# Side-chain replacements in a minibinder against a Roadblock/LC7 protein

The target is a Roadblock/LC7 domain-containing protein from Candidatus Lokiarchaeota archaeon.

Target sequence: MRIINFNVNEVQRGMNDIVENSDICGSILCSQEGLIIVDTFGYDSIYNTETISAMSASMIHEHNYGFIPPEEIILIYNNEKIVIRNIFLEEKDQEFLLISIIPINMRYFKRKVNKLEKIIKDNL

Starting binder: QLREVELFFPKSEAYERLAARLGGTVEEPDDEEDRDRIRVVIPAPNLERVSPSLLEKAAELYDVLR

Co-folded model of the target and the binder:
Amino acid sequence: MRIINFNVNEVQRGMNDIVENSDICGSILCSQEGLIIVDTFGYDSIYNTETISAMSASMIHEHNYGFIPPEEIILIYNNEKIVIRNIFLEEKDQEFLLISIIPINMRYFKRKVNKLEKIIKDNL
Amino acid sequence: QLREVELFFPKSEAYERLAARLGGTVEEPDDEEDRDRIRVVIPAPNLERVSPSLLEKAAELYDVLR
């Protein structure tokens, strides 16, 4: 597989802007295996982003869904949600995961996640 | 702790049996942006019976968030 070195700096900037102008705690773009490409967390973040991406990839590829993996998983905890979205690029036959940590009371969070997805797709 | 899991699949007529097998229900989309997808909602207690692996991974993720 050839990973096109798309404009990673534009993806990073775009994702940072959306997260900073919303209540989203942070987002990670990773490969289907959970290898991080871009994240919006700082170096002093308390989040273990490698564990988050690896577990998210493991969940979306669980064998017990029947015939296809879900396009999106939303884990709903008491105080936050984790939104795991499979981004599939048909023309390139490539799959990525967009993982977002969202406060439980954030309204219209799906619109913000869609904006993150658009930034990613526009720069691949 | 984990309260529930929502799974979103492409629109298809075949998902009622899958939802029941996963301990969940097919529910109406709660947002207009999801109207073309099948939404399966699985309460955490039901997940413990049918997919302890997924529940364990969700619990591990919760520990990382703290």

All structures and changes in binding described here are computed predictions, not measurements.

## Step 1: p.Glu6Asp

Glu6, in the binder's first strand, pairs its backbone with target Ile74 and lies against Ile76. With p.Glu6Asp, the binder's predicted hold is essentially unchanged. The shorter aspartate loses Ile76 but keeps the backbone hydrogen bond, which probably matters more.

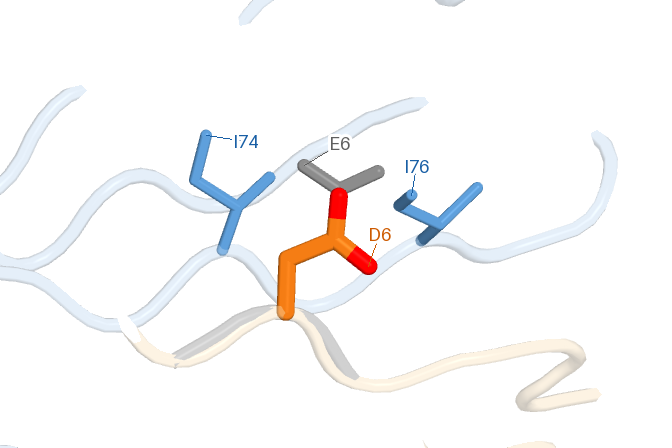
The p.Glu6Asp site with target Ile74 and Ile76; close-ups show the old side chain gray, the new one orange and target residues blue. Dashes in these pictures mark polar contacts in a single prediction; the text counts only contacts that most of the models share.

## Step 2: p.Ala58Val

Ala58, in the binder's third helix, hydrogen-bonds through its backbone to target Tyr77. The p.Ala58Val replacement sharply decreases predicted affinity. Valine keeps that bond and adds contact with target Met59 and Tyr77, but its branched side chain may crowd the site, and it suits a helix less well than alanine.

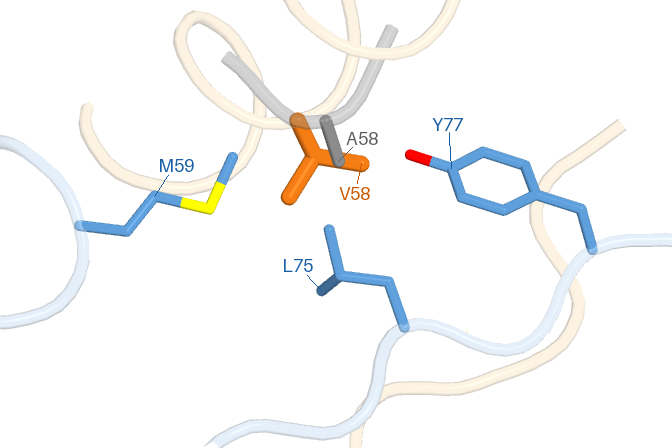
The p.Ala58Val site with target Met59, Leu75 and Tyr77.

## Step 3: p.Glu6Arg/p.Asp30Glu

Binder Glu6 contacts target Ile74 and Ile76, while Asp30, in a binder loop, forms a salt bridge with target Lys110. Given both replacements, the variant is expected to roughly equal the current lead, still the starting design. Arg6 preserves both contacts despite the reversed charge, whereas Glu30 finds no stable partner.

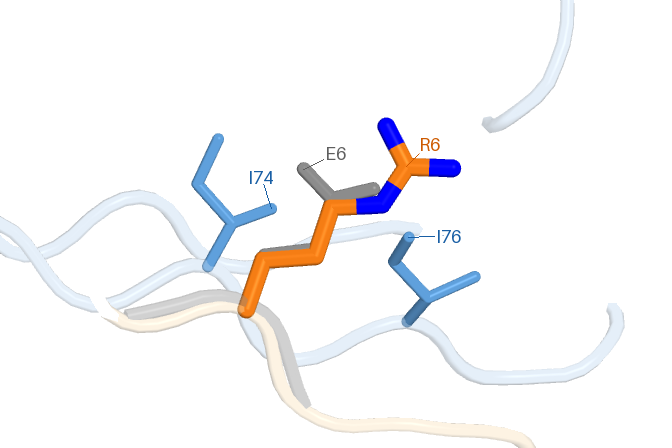
The p.Glu6Arg site with target Ile74 and Ile76.

## Step 4: p.Val64Tyr

Near the end of the binder's third helix, Val64 rests against target Asn48, Thr51 and Ile52. Per the model, p.Val64Tyr probably leaves recognition intact. Tyrosine retains Asn48 and Thr51 but loses Ile52, so the ring seems to be accommodated without improving the fit.

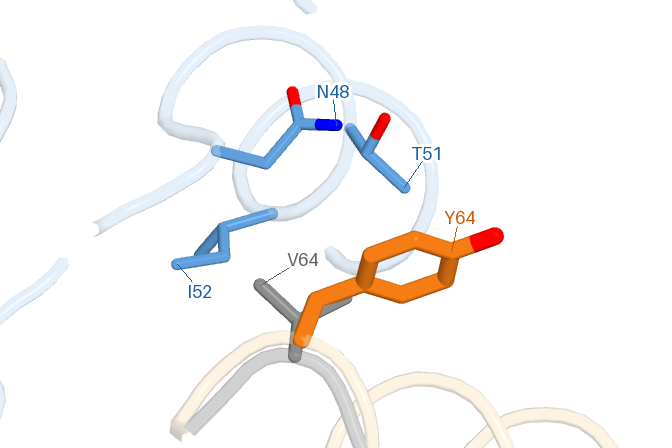
The p.Val64Tyr site with target Asn48, Thr51 and Ile52.

## Step 5: p.Leu54Tyr

Binder Leu54, in the same helix, sits against target Met59 and Glu62. With p.Leu54Tyr, the modelled grip stays about the same. Tyrosine keeps both neighbors and hydrogen-bonds to target Tyr65, perhaps only repaying the cost of taking its hydroxyl out of water.

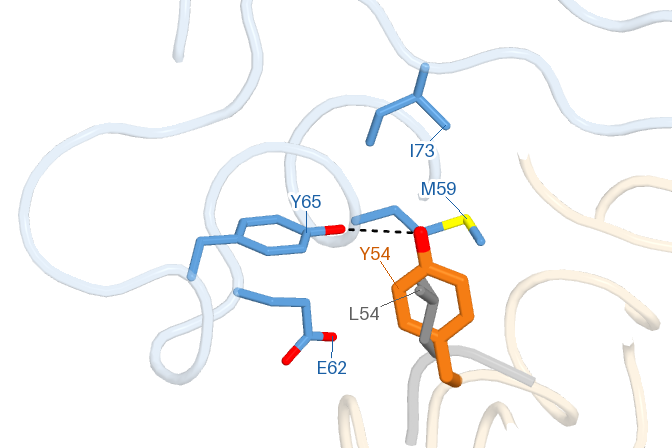
The p.Leu54Tyr site with target Met59, Glu62, Tyr65 and Ile73.

## Step 6: p.Glu33Leu

Glu33, in the binder's acidic loop, makes a salt bridge with target Arg111. The p.Glu33Leu change does not appreciably alter predicted affinity. Leucine lies against target Lys110 and Arg111 instead, suggesting that the ion pair is dispensable.

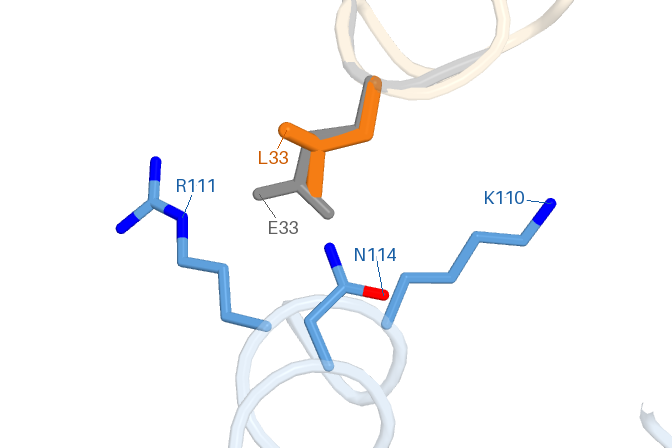
The p.Glu33Leu site with target Lys110, Arg111 and Asn114.

## Step 7: p.Leu22Met

Leu22, in the binder's first helix, touches target Tyr65. Given p.Leu22Met, the variant should bind about as well as the current lead, by prediction. Methionine makes the same contact, as befits a flexible, nonpolar side chain of similar size.

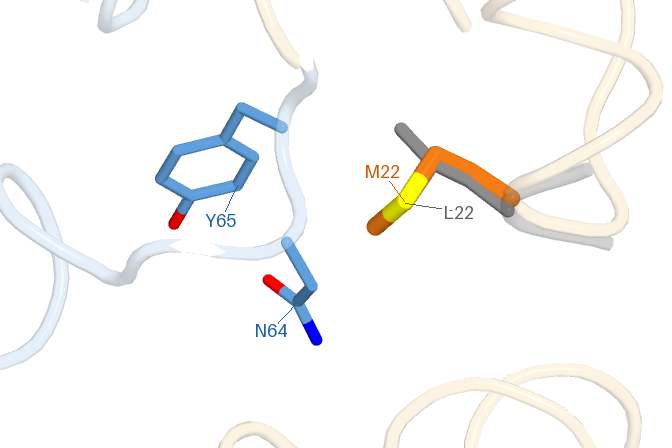
The p.Leu22Met site with target Asn64 and Tyr65.

## Step 8: p.Asp30Glu

Binder Asp30, the salt-bridge partner of target Lys110, is now replaced alone. In the model, p.Asp30Glu probably leaves recognition much as it was. Glutamate again makes no lasting contact, so this bridge appears to contribute little.

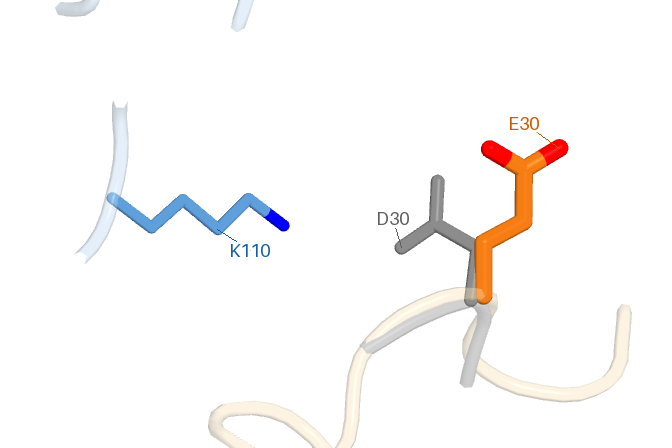
The p.Asp30Glu site with target Lys110.

## Step 9: p.Glu33Ala

This step returns to binder Glu33, which pairs with target Arg111. With p.Glu33Ala, the predicted hold tightens, and the variant becomes the current lead.

Alanine only grazes target Asn114. Binder Asp30 and Asp31 lose their bridges to target Lys110, while binder Arg37 gains one to target Glu71. That new bridge also appeared with Leu33, which likewise removed the charge but brought no gain. A small residue may let the loop settle better, though the contacts do not explain the result.

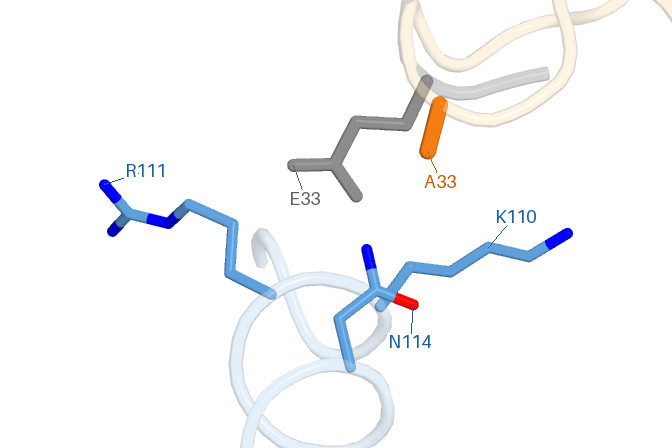
The p.Glu33Ala site with target Lys110, Arg111 and Asn114.

## Step 10: p.Lys57Leu

Lys57, in the binder's third helix, lies along target Met55, Ser58 and Met59, with a hydrogen bond to Ser58 and a salt bridge to Glu62. The p.Lys57Leu replacement decreases predicted affinity. Leucine still touches Ser58 and Met59 but loses Met55 and both polar bonds. Lysine probably fits because it offers a long nonpolar stem for the methionines and a charged tip for their polar neighbors.

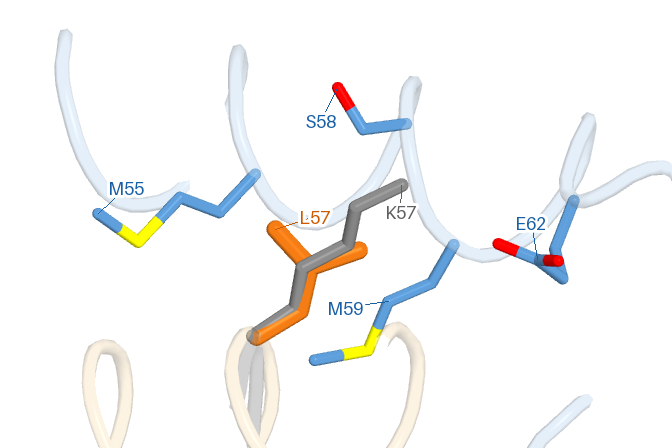
The p.Lys57Leu site with target Met55, Ser58, Met59 and Glu62.

## Step 11: p.Ser53Tyr

One helical turn earlier, binder Ser53 hydrogen-bonds to target Glu62. Given p.Ser53Tyr, the variant is expected to fall short of the current lead in binding. Tyrosine leans on Glu62 and bonds to target Ser58 instead. Binder Lys57 loses its Ser58 bond and its Met55 contact, and binder Ser51 loses its bond to target Asn64. The ring seems to disrupt a polar network that serine supports.

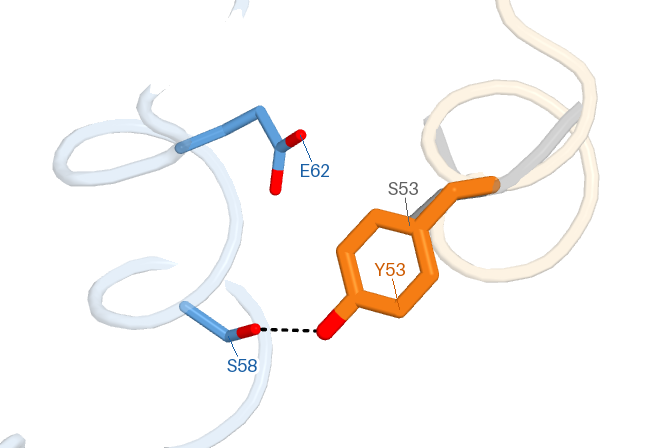
The p.Ser53Tyr site with target Ser58 and Glu62.

## Step 12: p.Gln1Trp

The binder's first residue, Gln1, shares a backbone hydrogen bond with target Asn78. Per the model, p.Gln1Trp probably impairs recognition. Tryptophan keeps the bond and adds nothing, so the contacts leave the loss unexplained.

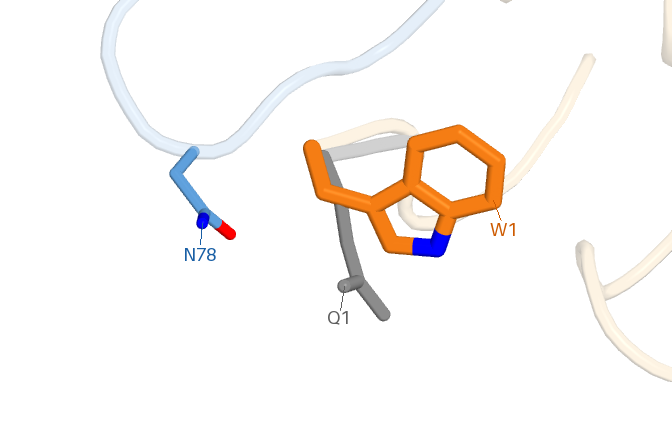
The p.Gln1Trp site with target Asn78.

## Step 13: p.Val64Ala

Binder Val64, against target Asn48, Thr51 and Ile52, is replaced again. With p.Val64Ala, the modelled hold tightens, and Ala64 joins Ala33 in the current lead.

Alanine still touches Thr51 and Ile52 and now makes a backbone-to-backbone hydrogen bond with Asn48. Binder Leu54 also reaches target Tyr65. Since tyrosine was tolerated here, simple overcrowding is an unlikely explanation. More plausibly, alanine lets the helix end approach closely enough for a bond that neither larger residue makes.

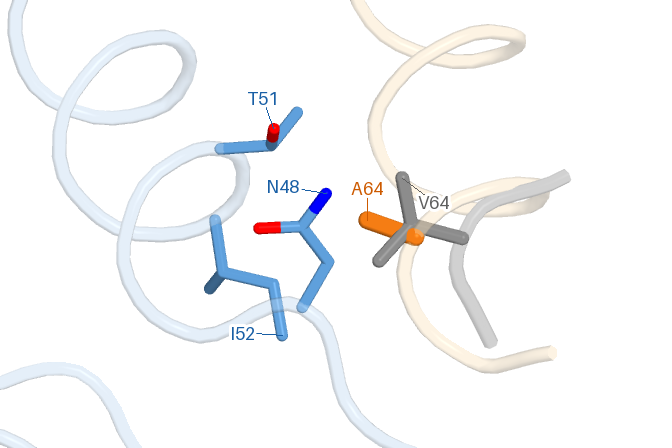
The p.Val64Ala site with target Asn48, Thr51 and Ile52.

## Step 14: p.Glu4Arg

Glu4, in the binder's first strand, meets target Ile76 through both backbone bonding and packing. The p.Glu4Arg change leaves predicted affinity about where it was. Arginine keeps both interactions, suggesting that charge matters little beside this nonpolar residue.

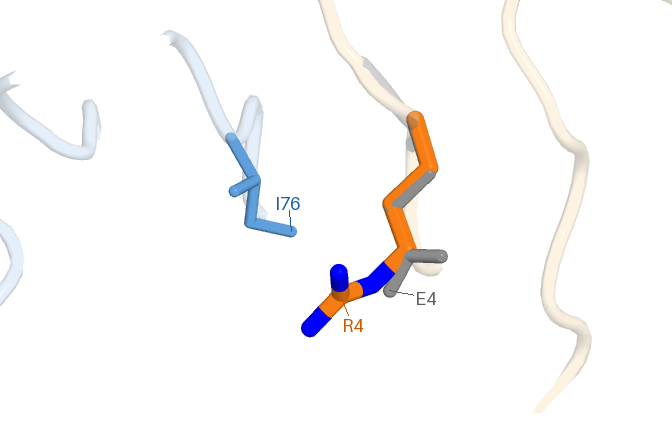
The p.Glu4Arg site with target Ile76.

## Step 15: p.Phe8Leu/p.Arg66Tyr

Binder Phe8 bonds to the backbone of target Glu71 and Glu72 and covers Glu72 and Ile74, while the binder's terminal Arg66 just brushes target Ile46. Given both replacements, the variant is expected to roughly match the current lead. Leu8 keeps the backbone bonds but loses Ile74, and Tyr66 hydrogen-bonds to target Glu80. The effects may cancel, or both may be small.

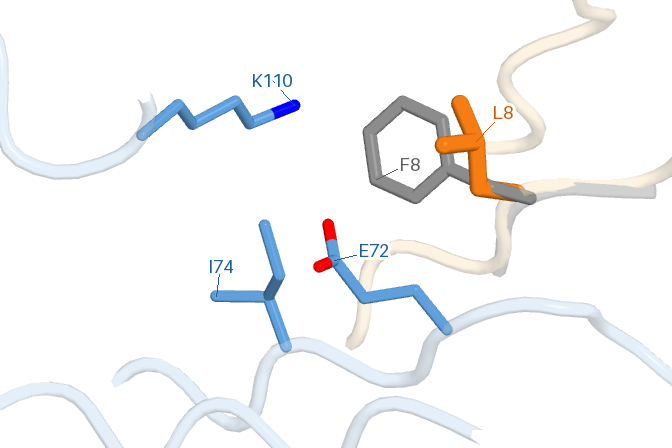
The p.Phe8Leu site with target Glu72, Ile74 and Lys110.

## Step 16: p.Ala14Phe/p.Tyr62Gln

Ala14, in the binder's first helix, has no consistent target contact, and Tyr62, in its third, rests on target Tyr77. Per the model, the pair probably enhances recognition, and both replacements enter the current lead.

Phe14 reaches Gly66 and Phe67 in a target loop, Gln62 maintains the Tyr77 contact, and binder Leu65 now touches target Ile52. New aromatic packing is a plausible source of the gain, but neither replacement is tested alone, so neither can take the credit.

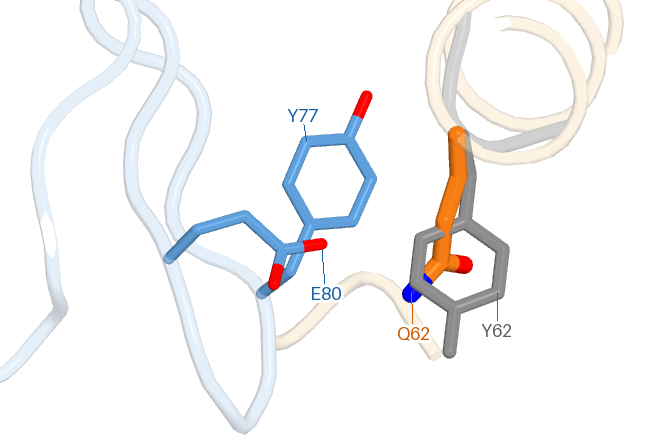
The p.Tyr62Gln site with target Tyr77 and Glu80.

## Step 17: p.Glu60Arg

Glu60, in the binder's third helix, lies against target Met55. With p.Glu60Arg, the predicted hold is effectively unchanged. Arginine makes the same contact, which probably depends on the side chain's nonpolar stem rather than its charge.

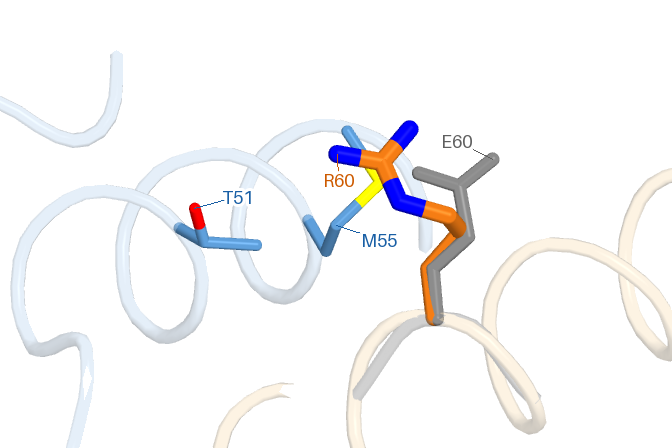
The p.Glu60Arg site with target Thr51 and Met55.

## The final design and what the target favors

The best design comes from step 16 and carries p.Ala14Phe/p.Glu33Ala/p.Tyr62Gln/p.Val64Ala. It is predicted to bind far better than the starting design, with a confidently modelled interface.

Final binder: QLREVELFFPKSEFYERLAARLGGTVEEPDDEADRDRIRVVIPAPNLERVSPSLLEKAAELQDALR

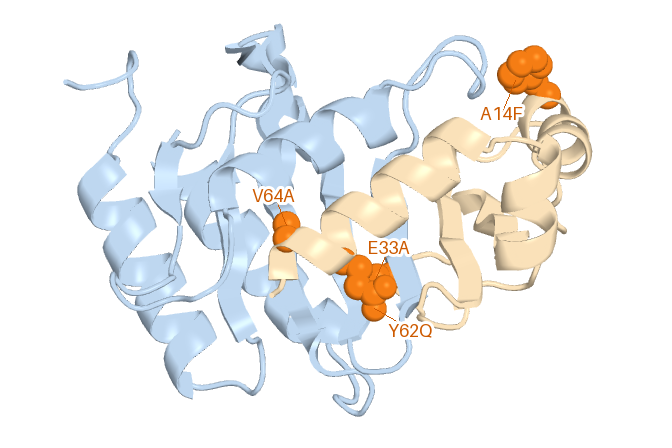
The final complex, with the target pale blue, the binder pale orange and the side chains that differ from the start as orange spheres.

The predictions favor a binder whose first strand pairs with the target strand from Glu71 to Ile76. Backbone bonds seem to dominate here, and binder positions 4 and 6 accept either charge. Alongside, binder Leu7, Phe9 and Leu18 give target Tyr65 nonpolar company. Phe14 extends that cover to target Gly66 and Phe67, though its benefit is seen only together with Gln62.

The binder's third helix carries the other main contact. Its Leu61 and Leu65, never varied, lie against a hydrophobic patch that includes target Ile52, Met55, Met59 and Ile82. The model prefers alanine at binder positions 58 and 64, with small, polar Ser53 and long, cationic Lys57 facing target Glu62. In the acidic loop it favors alanine at 33, and the salt bridges from binder positions 30 and 33 appear expendable.

The predictions argue most strongly against valine at binder position 58, and also against leucine at 57, tyrosine at 53 and tryptophan at 1. Extra bulk or contact is not enough for this target, especially where it disturbs the seating of the third helix or its polar bonds.